Designing an antibody against a Pandoraea phage tail assembly protein

The surface our antibody covers is a mostly helical patch on a phage tail assembly protein from Pandoraea sp. ISTKB. It runs from an arginine-rich helix, through a glycine-containing loop, to an acidic stretch and a short helix beyond.

The target sequence, possibly a single domain, is: MPEAKKLETISVPLTYPIDINGVKVDVLTMRRPKVRDTRAAQQTSGGDDGEYEIHLFAALIGGAPSDLDALDMEDYDALQNAFRRFRSVRREANGGRGEDVRQASGAGAGGES

The starting antibody Fv is: VH: QVQLQQSGAELVRAGSSVKMSCKASGYTTFDDLMNWVKQRPGQGLEWIGYILTHSGKTSYNEKFKGKTTLTVDRSSSTAYMQLRSLTSEDAAVYFCARVEIDLTNGESQVRISWGQGTTLTVSS VL: DIQMTQTTSSLSASLGDRVTISCRASQDIDGWLNWYQQKPDGTVKLLIYYASSLASGVPSRFSGSGSGTDYSLTISNLEHEDIATYFCQQVNSLPRTFGGGTKLEIK

In silico complex, binder last:
């Protein structure tokens, strides 16, 4: 059985399908990001903080920034979640147990004030 | 293949304005960064600014901020640069240079394509 | 502004030689450096981006190296088509700035 096989793509179903070049799209597929993807998006966005993420996500789905203009913000949040999922594996392996539970006495938001 | 075609040489009087163009062909999206660069005879290259062709956001070299205006027309995939209040210091070749992501191998690579240049001559 | 210095303004070499063109930044640019070739007819193209990444379609005899403030372009096995002026450009900070260029001639 292969172990440690990394996730290469995440499919992101759209709650609100969009049109790309005359085609109705109801799912976007995000490729696993590498450092070179972030460096390329830095150059194509000029390093502008407001433009960088759109350029990066566009490249990772195999499209262009304008393809993302029509996304509902709920679906854009889903793209952000997919991107974070690629990056969270190390944290789950190393420390999810200890740090989450040490909160405070208050790890749960339970105690209402 | 992406090609950038710049408008032809200009001879313009000092004190007037000029607007030159840079048309992208080969692809239908116009979602990248377009630089403008100045080259005076026998001198190096000077970065004027860029425009993000998707959003229209611009960044200018402060030296050129009162001199230039960068715009785009997305429907024609054309970027424009206007220079105003021309002086002899503005006589140069002006390039556009398009920065885009090449995904041919399934990974992001940078491609930068340069136009052929537009020569500006300023008469007194 | 970050100054980019190419101390060698012109360089003469023979076919088949290996040459190295240097570029120095006035402060750390963390590898955010591109190399361009301008042919005698004025045509410009990208050779190297992010210090060492070879642009698509560029022959492997071109390579880039360096970090911090010091960067180099190396051309192995010089050919006639390599007659050109070579510019570095930092893309770490605004405004973007170019080196003064190094003109390569072949004897």
């Amino acid at each position: 059985m292969p172990e440690a096989k990394k996730l290469e793509t995440i499919s992101v179903p759209l709650t609100y399908p969009i049109d790309i070049n005359g085609v109705k799209v109801d799912v976007l597929t995000m490729r696993r990001p590498k450092v070179r993807d972030t460096r390329a998006a830095q150059q194509t966005s000029g390093g502008d903080d407001g433009e960088y993420e759109i350029h990066l996500f566009a490249a990772l789905i195999g499209g262009a920034p304008s393809d993302l203009d029509a996304l509902d913000m709920e679906d854009y949040d889903a793209l952000q979640n997919a991107f974070r999922r690629f990056r969270s594996v190390r944290r789950e392996a190393n420390g999810g147990r200890g740090e989450d539970v040490r909160q405070a006495s208050g790890a749960g938001a339970g105690g209402e004030s | 293949q992406v090609q950038l075609q710049q408008s032809g040489a200009e001879l313009v009087r000092a004190g007037s304005s000029v607007k030159m163009s840079c048309k992208a062909s080969g692809y239908t999206t116009f979602d990248d960064l377009m630089n403008w660069v100045k080259q005076r005879p026998g001198q190096g290259l000077e970065w004027i600014g860029y425009i993000l062709t998707h959003s229209g956001k611009t960044s200018y070299n402060e030296k050129f901020k009162g001199k230039t205006t960068l715009t785009v027309d997305r429907s024609s995939s054309t970027a424009y640069m206007q220079l105003r209040s021309l002086t002899s210091e503005d006589a140069a070749v002006y390039f556009c240079a398009r920065v885009e992501i090449d995904l041919t191998n399934g990974e992001s690579q940078v491609r930068i394509s340069w136009g052929q240049g537009t020569t500006l001559t300023v008469s007194s | 502004d970050i100054q980019m210095t190419q101390t060698t303004s012109s360089l003469s070499a023979s076919l088949g030689d290996r040459v190295t063109i240097s570029c120095r930044a006035s402060q750390d640019i963390d590898g955010w450096l591109n190399w361009y070739q301008q042919k005698p007819d004025g045509t410009v193209k990208l050779l190297i981006y992010y210090a060492s990444s070879l642009a698509s379609g560029v022959p492997s005899r071109f390579s880039g190296s360096g970090s911090g403030t010091d960067y180099s372009l190396t051309i192995s096995n010089l050919e006639h088509e390599d007659i050109a002026t070579y510019f570095c450009q930092q893309v770490n900070s605004l405004p973007r700035t170019f080196g003064g260029g190094t003109k390569l001639e072949i004897k």

Binder residues are labelled heavy or light and numbered sequentially along each chain, rather than by an antibody scheme. All structures and binding effects here are computed, and would need confirming by experiment. Each design is made from the best so far, the incumbent, and compared with it.

We begin with heavy Leu52Met + light Tyr50Leu. The CDR-H2 leucine rests on target Ser45 and Glu51, and the CDR-L2 tyrosine hydrogen-bonds to target Arg39. The predicted effect is much weaker binding. Methionine additionally reaches target Asp48, but leucine, lacking a hydroxyl, only packs against Arg39. Light Arg96 also loses its bond to the target Gly46 backbone. The lost polar contacts may explain the drop.

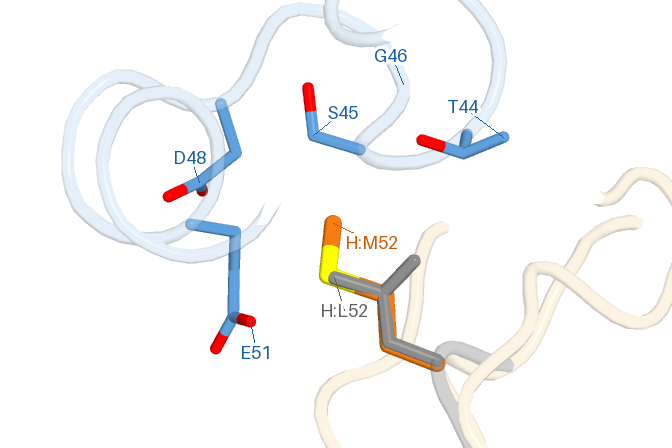
Heavy Leu52Met near target Ser45, Asp48 and Glu51, with the old side chain gray, the new one orange and target residues blue. Here and below, any dashes link polar atoms that lie close in one sampled model; some don't hold up in repeat predictions, and the text doesn't count them.

Light Tyr49Trp changes a framework residue that only grazes target Gln43. In the model, association seems to improve, and this design becomes the incumbent. Tryptophan lies against target Arg36, Arg39 and Ala40, while both Tyr50 residues, heavy and light, lose hydrogen bonds. A broad ring suits arginine side chains and may help, though the gain could also come from removing tyrosine and letting neighbors resettle.

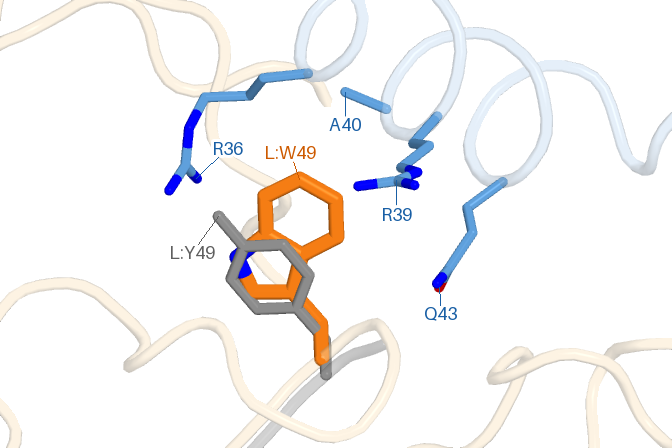
Light Tyr49Trp with target Arg36, Arg39, Ala40 and Gln43.

Next comes heavy Leu52Lys + Ser108Met + Val110Thr + light Trp49Phe. Besides the leucine and tryptophan contacts just described, the CDR-H3 serine hydrogen-bonds to target Arg31 and Asp37, and the valine covers Ala40 and Gln43. Binding is expected to be far weaker than the incumbent's. No reliable bound arrangement emerges, so contacts cannot tell us which swap is responsible.

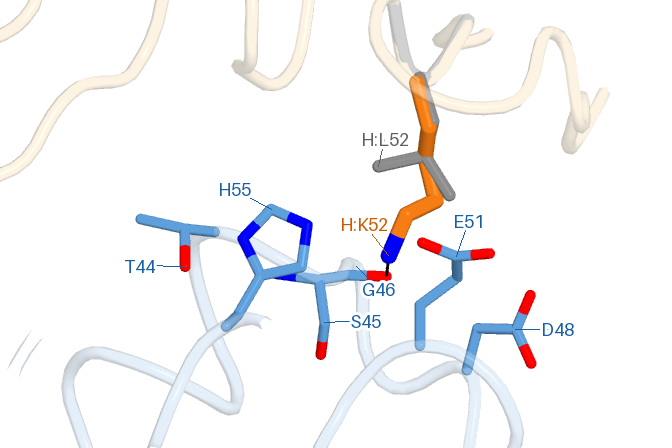
Heavy Leu52Lys near target Ser45, Asp48 and Glu51.

Consider heavy Tyr27Asp + Glu107Gln + Val110Ala + light Tyr50Phe. In that order, the old residues hydrogen-bond to target Asn21, form salt bridges with Lys34 and Arg36, cover Ala40 and Gln43, and lean on Arg39. The complex is predicted to form much less readily. Phenylalanine keeps its contact, but aspartate has no stable partner, and glutamine and alanine only skim the target. Losing a negative charge beside basic residues is one plausible cost.

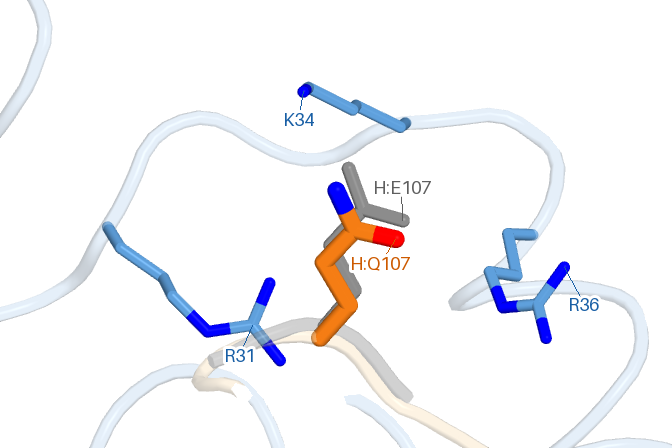
Heavy Glu107Gln with target Arg31, Lys34 and Arg36.

Heavy Asp31Val + Leu33Ser alters CDR-H1, where aspartate hydrogen-bonds to target Ser66 and leucine touches Thr44. Predicted binding worsens. Valine packs against target His55, Ala64 and Pro65 but cannot replace those bonds, and serine hardly reaches Thr44. Either loss could matter.

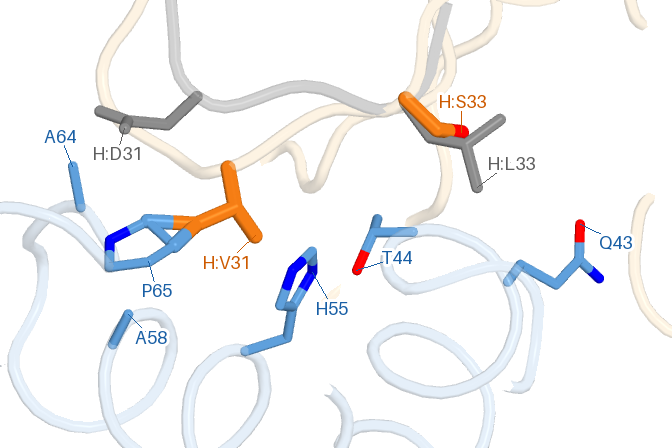
Heavy Asp31Val + Leu33Ser near target Thr44, His55, Ala64 and Pro65, with the old binder laid onto the new pose.

Light Asn92Lys replaces a CDR-L3 residue with no lasting target contact. This design is computed to match the incumbent, which stays. Lysine reaches target Glu112, near the chain's end, but that peripheral contact apparently adds little.

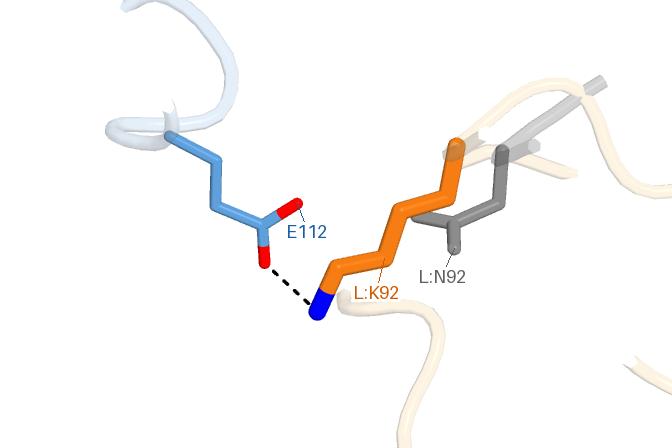
Light Asn92Lys with target Glu112.

In heavy Tyr50Ile + light Asn34Lys, the outgoing tyrosine covers target Gly46 and the CDR-L1 asparagine hydrogen-bonds to Gln43. The predicted result is far weaker binding. The model finds no convincing placement for the antibody, leaving the cause unresolved.

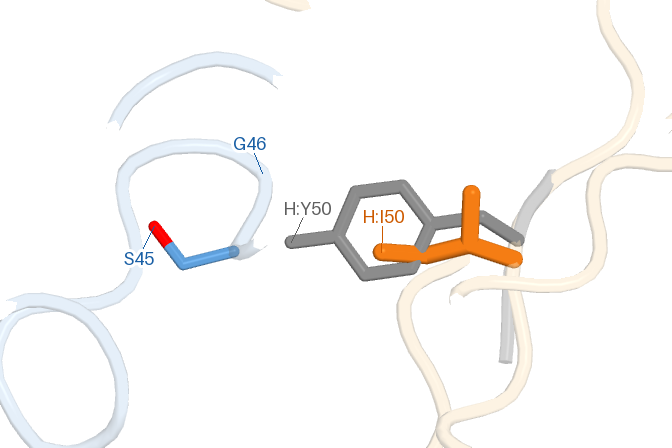
Heavy Tyr50Ile near target Ser45 and Gly46, with the variant laid onto the earlier design's pose.

Now take heavy Asp31Asn + Leu33Ser + light Trp32Tyr + Trp49Tyr. The heavy residues hold target Ser66 and Thr44, light Trp32 spans Arg39, Gln42 and Gln43, and light Trp49 covers the arginine-rich helix. Modelled association seems to deteriorate sharply. Asparagine retains only target Pro65, light Tyr32 retains only Gln42, and the other newcomers scarcely reach the surface. Thinning several contacts together probably outweighs the bonds regained elsewhere.

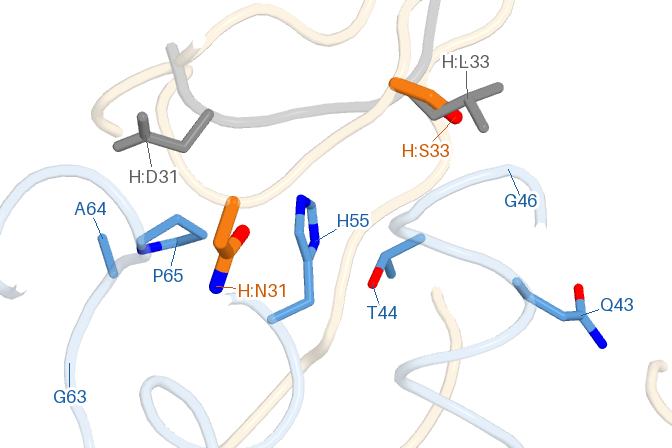
Heavy Asp31Asn + Leu33Ser near target Gln43, Thr44, Ala64 and Pro65.

Light Trp49Met removes the ring lying on target Arg36, Arg39 and Ala40. We'd expect binding on par with the incumbent's, and tryptophan stays. Methionine makes no persistent contact, but light Tyr50 and heavy Gly106 recover hydrogen bonds to target Arg39 and Arg31. These may compensate; the ring's packing appears replaceable.

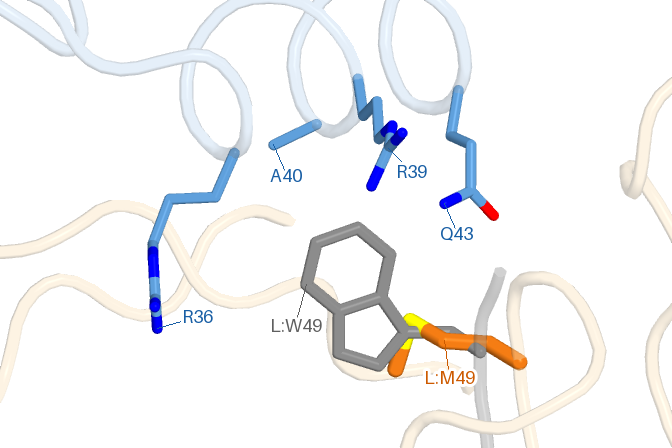
Light Trp49Met with target Arg36, Arg39, Ala40 and Gln43.

Heavy Leu52Pro + light Ile29Val changes the leucine on target Ser45 and Glu51, and an isoleucine outside the interface. The complex is expected to form less readily. Neither new residue holds the target, and heavy His54 takes over from heavy Ser55 in bonding to Glu51. Lost leucine packing is a reasonable suspect, though the swaps are not separated.

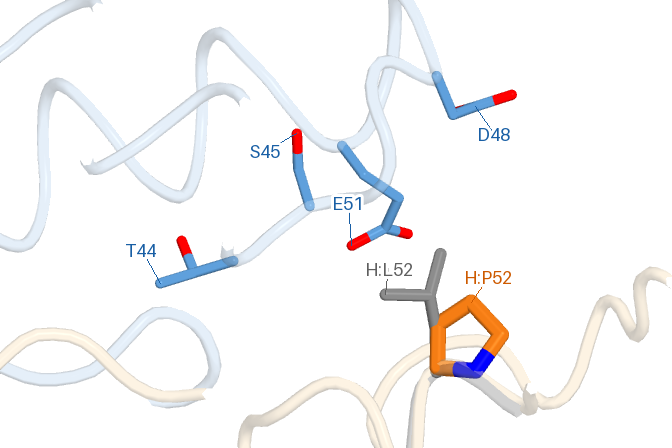
Heavy Leu52Pro near target Ser45, Asp48 and Glu51.

Light Asn34Arg replaces a hydrogen-bond partner of target Gln43. Computed binding worsens greatly. Arginine still bonds to Gln43, but heavy Glu107 loses its salt bridge to target Arg36 and heavy Ile101 leaves Ala59. A long, positive side chain probably disturbs its neighbors, which would also fit the earlier lysine design.

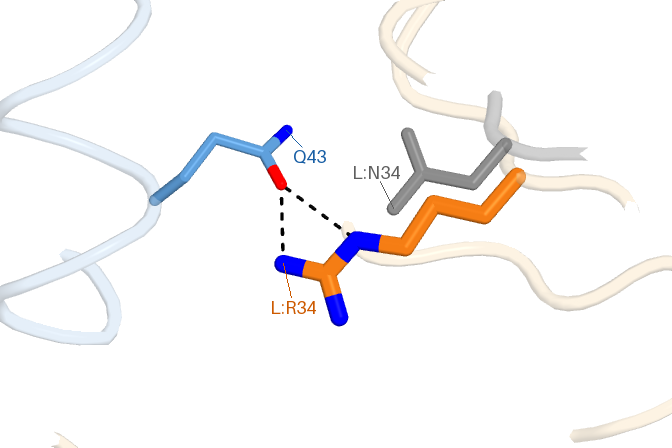
Light Asn34Arg with target Gln43.

Heavy Asp32Gly + light Trp32Tyr changes an aspartate with no regular target contact and the tryptophan spanning target Arg39, Gln42 and Gln43. The pair is predicted to outperform the incumbent and replaces it. Glycine has no lasting contact and tyrosine keeps Gln42. Meanwhile heavy Leu33 shifts from target Thr44 to Gly46, heavy Tyr50 bonds to the Gly46 backbone, and heavy His54 bonds to Glu51. The benefit may be indirect, and neither swap can claim it alone.

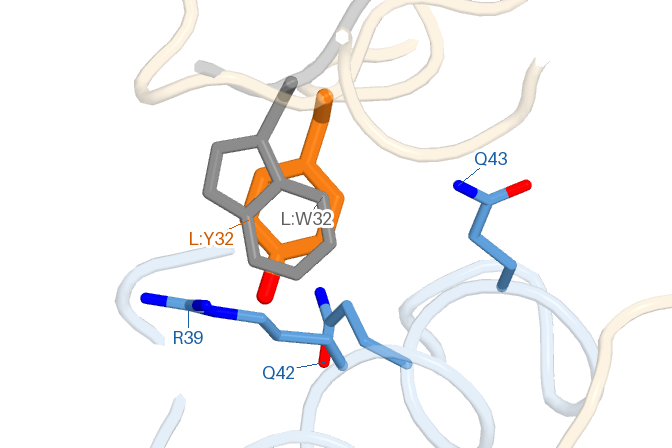
Light Trp32Tyr with target Arg39, Gln42 and Gln43.

In heavy Leu33Phe + light Asn92Ile, the leucine starts on target Gly46 and the asparagine just brushes Ser113. Modelled binding becomes much weaker. Phenylalanine spreads across target Gln43 through Gly46, while isoleucine grazes Gln42. The added contacts do not explain the decline, although the ring may crowd the loop.

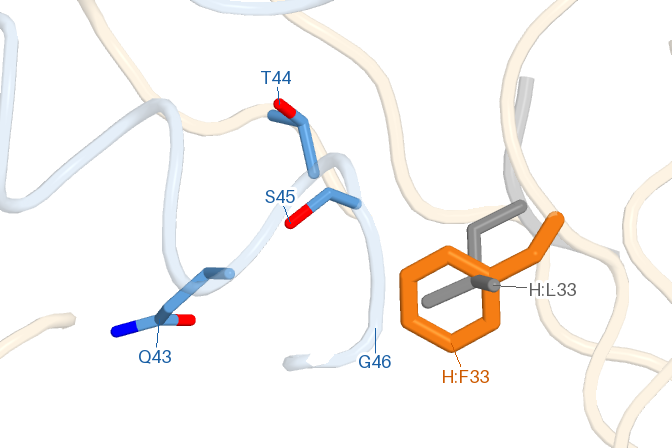
Heavy Leu33Phe with target Gln43, Thr44, Ser45 and Gly46.

Heavy Glu100Asp + Leu103Tyr + Ser108Ile + light Asn92Lys mainly reworks CDR-H3. The glutamate skims target Thr44, the leucine touches Ala59 and Gly62, the serine bonds to Arg31 and Asp37, and the asparagine brushes Ser113. Predicted association seems to improve, and all these swaps carry forward. Tyrosine packs on target Arg31, isoleucine covers Arg36, Asp37 and Ala40, and light Ser53 gains a bond to Arg36. Aspartate and lysine make little or no contact. Fuller coverage of the helix plausibly helps, but the credit belongs to the set.

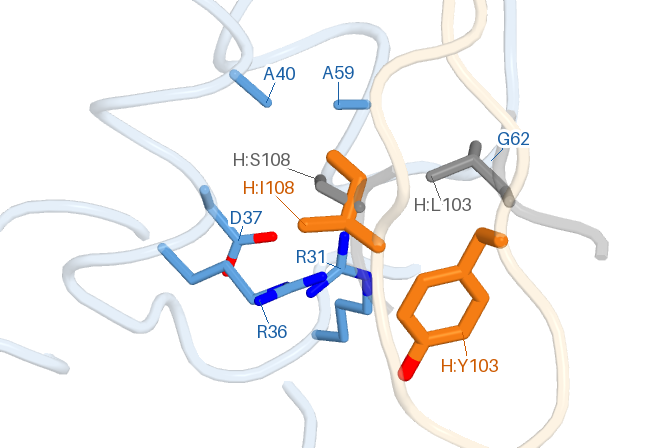
Heavy Ser108Ile + Leu103Tyr with target Arg31, Arg36, Asp37, Ala40, Ala59 and Gly62.

Heavy Tyr50Leu removes a ring that covers target Gly46 and hydrogen-bonds to its backbone. For this variant, binding is expected to be weaker than the incumbent's. Leucine makes no steady contact, and heavy Leu33 also leaves Gly46. Glycine leaves backbone exposed, which probably suits tyrosine's reach and hydroxyl; neither leucine nor the earlier isoleucine offers these.

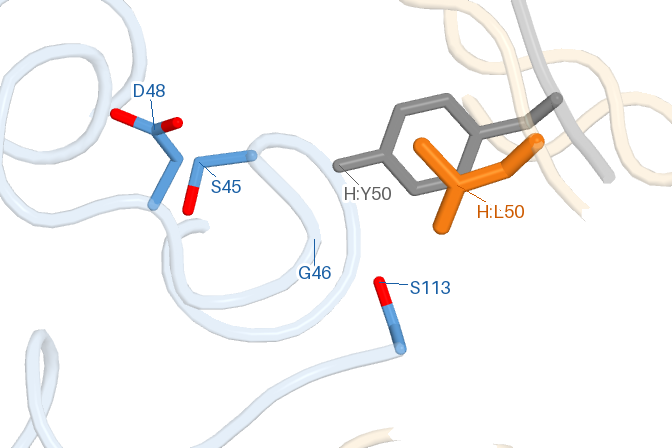
Heavy Tyr50Leu near target Ser45, Gly46 and Asp48.

Take heavy Leu33Pro + Met34Ile + Ile108Ser + light Trp49Tyr. The leucine touches target Thr44 and Gly46, the methionine has no stable contact, and the isoleucine and tryptophan both cover Arg36 and Ala40. The complex is predicted to form far less readily. Proline keeps only Thr44, heavy Ile34 stays out of the interface, serine bonds to target Arg31 and Asp37, and tyrosine just reaches Gln43. Uncovering Arg36 and Gly46 together may be the cost.

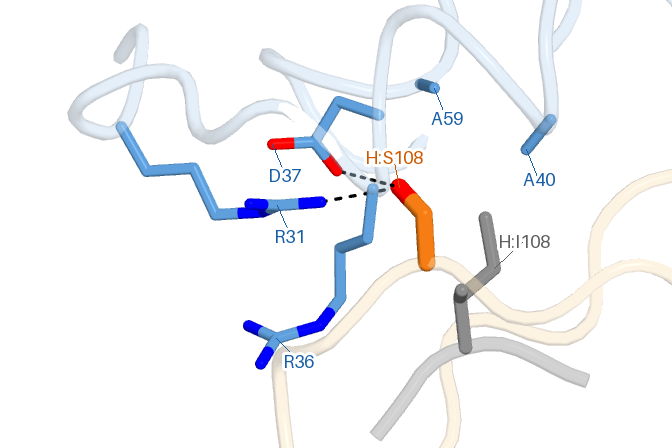
Heavy Ile108Ser with target Arg31, Arg36, Asp37 and Ala40.

Heavy Leu33His + Val99Ser + light Trp49Tyr + Arg96His changes the leucine and valine on target Thr44, the tryptophan on the helix, and the arginine bonded to the Gly46 backbone. Predicted binding worsens severely. With no dependable model of the complex, we cannot assign the loss to any one swap.

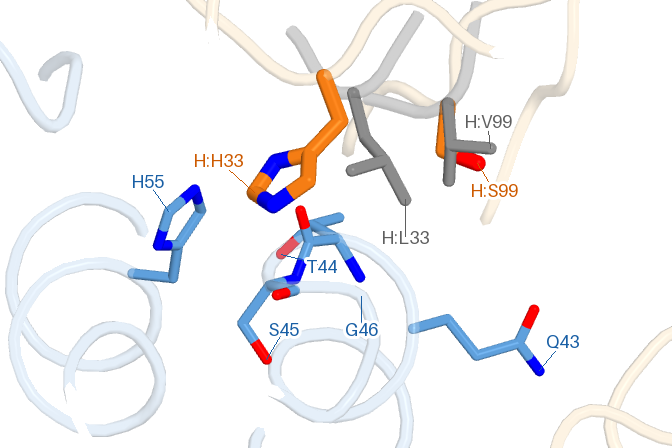
Heavy Leu33His + Val99Ser near target Gln43, Thr44 and Gly46, with the variant laid onto the earlier design's pose.

The best design therefore carries heavy Asp32Gly + Glu100Asp + Leu103Tyr + Ser108Ile and light Trp32Tyr + Tyr49Trp + Asn92Lys. It is predicted to bind far better than the start, with a confidently modelled interface.

Its sequence is: VH: QVQLQQSGAELVRAGSSVKMSCKASGYTTFDGLMNWVKQRPGQGLEWIGYILTHSGKTSYNEKFKGKTTLTVDRSSSTAYMQLRSLTSEDAAVYFCARVDIDYTNGEIQVRISWGQGTTLTVSS VL: DIQMTQTTSSLSASLGDRVTISCRASQDIDGYLNWYQQKPDGTVKLLIWYASSLASGVPSRFSGSGSGTDYSLTISNLEHEDIATYFCQQVKSLPRTFGGGTKLEIK

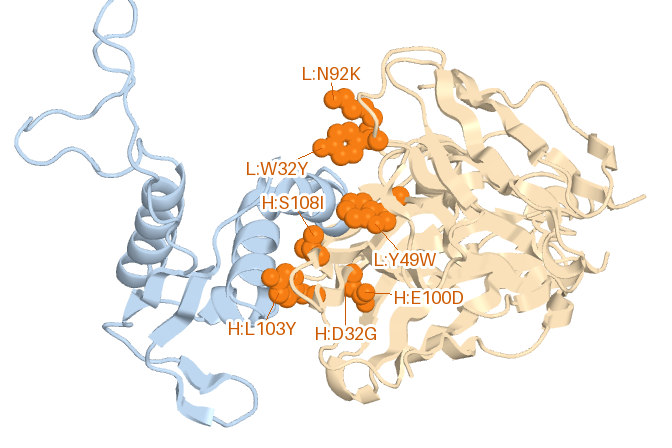
The whole final complex, with the target pale blue, the binder pale orange and side chains that differ from the start as orange spheres.

What does this target want? Around its Arg36, Arg39 and Ala40, the predictions favor nonpolar cover from heavy Ile108, heavy Val110 and light Trp49, alongside an acid at heavy 107 and hydroxyls at light 50 and 53. Methionine is predicted to serve about as well at light 49. Target Gln43 suits a small polar partner, light Asn34. The Gly46 backbone is held by hydrogen bonds from heavy Tyr50 and light Arg96, with leucines at heavy 33 and 52 packing along that loop. Farther on, heavy Lys57 pairs with target Asp48, heavy His54 bonds to Glu51, and heavy Asp31 bonds to Ser66.

The predictions argue most directly against a long, positive residue at light 34 and an aliphatic one at heavy 50. Designs replacing heavy Asp31, Leu33, Leu52 or Glu107 also fare worse, though always with other swaps present. The predictions favor keeping these contacts over simply touching more of the target.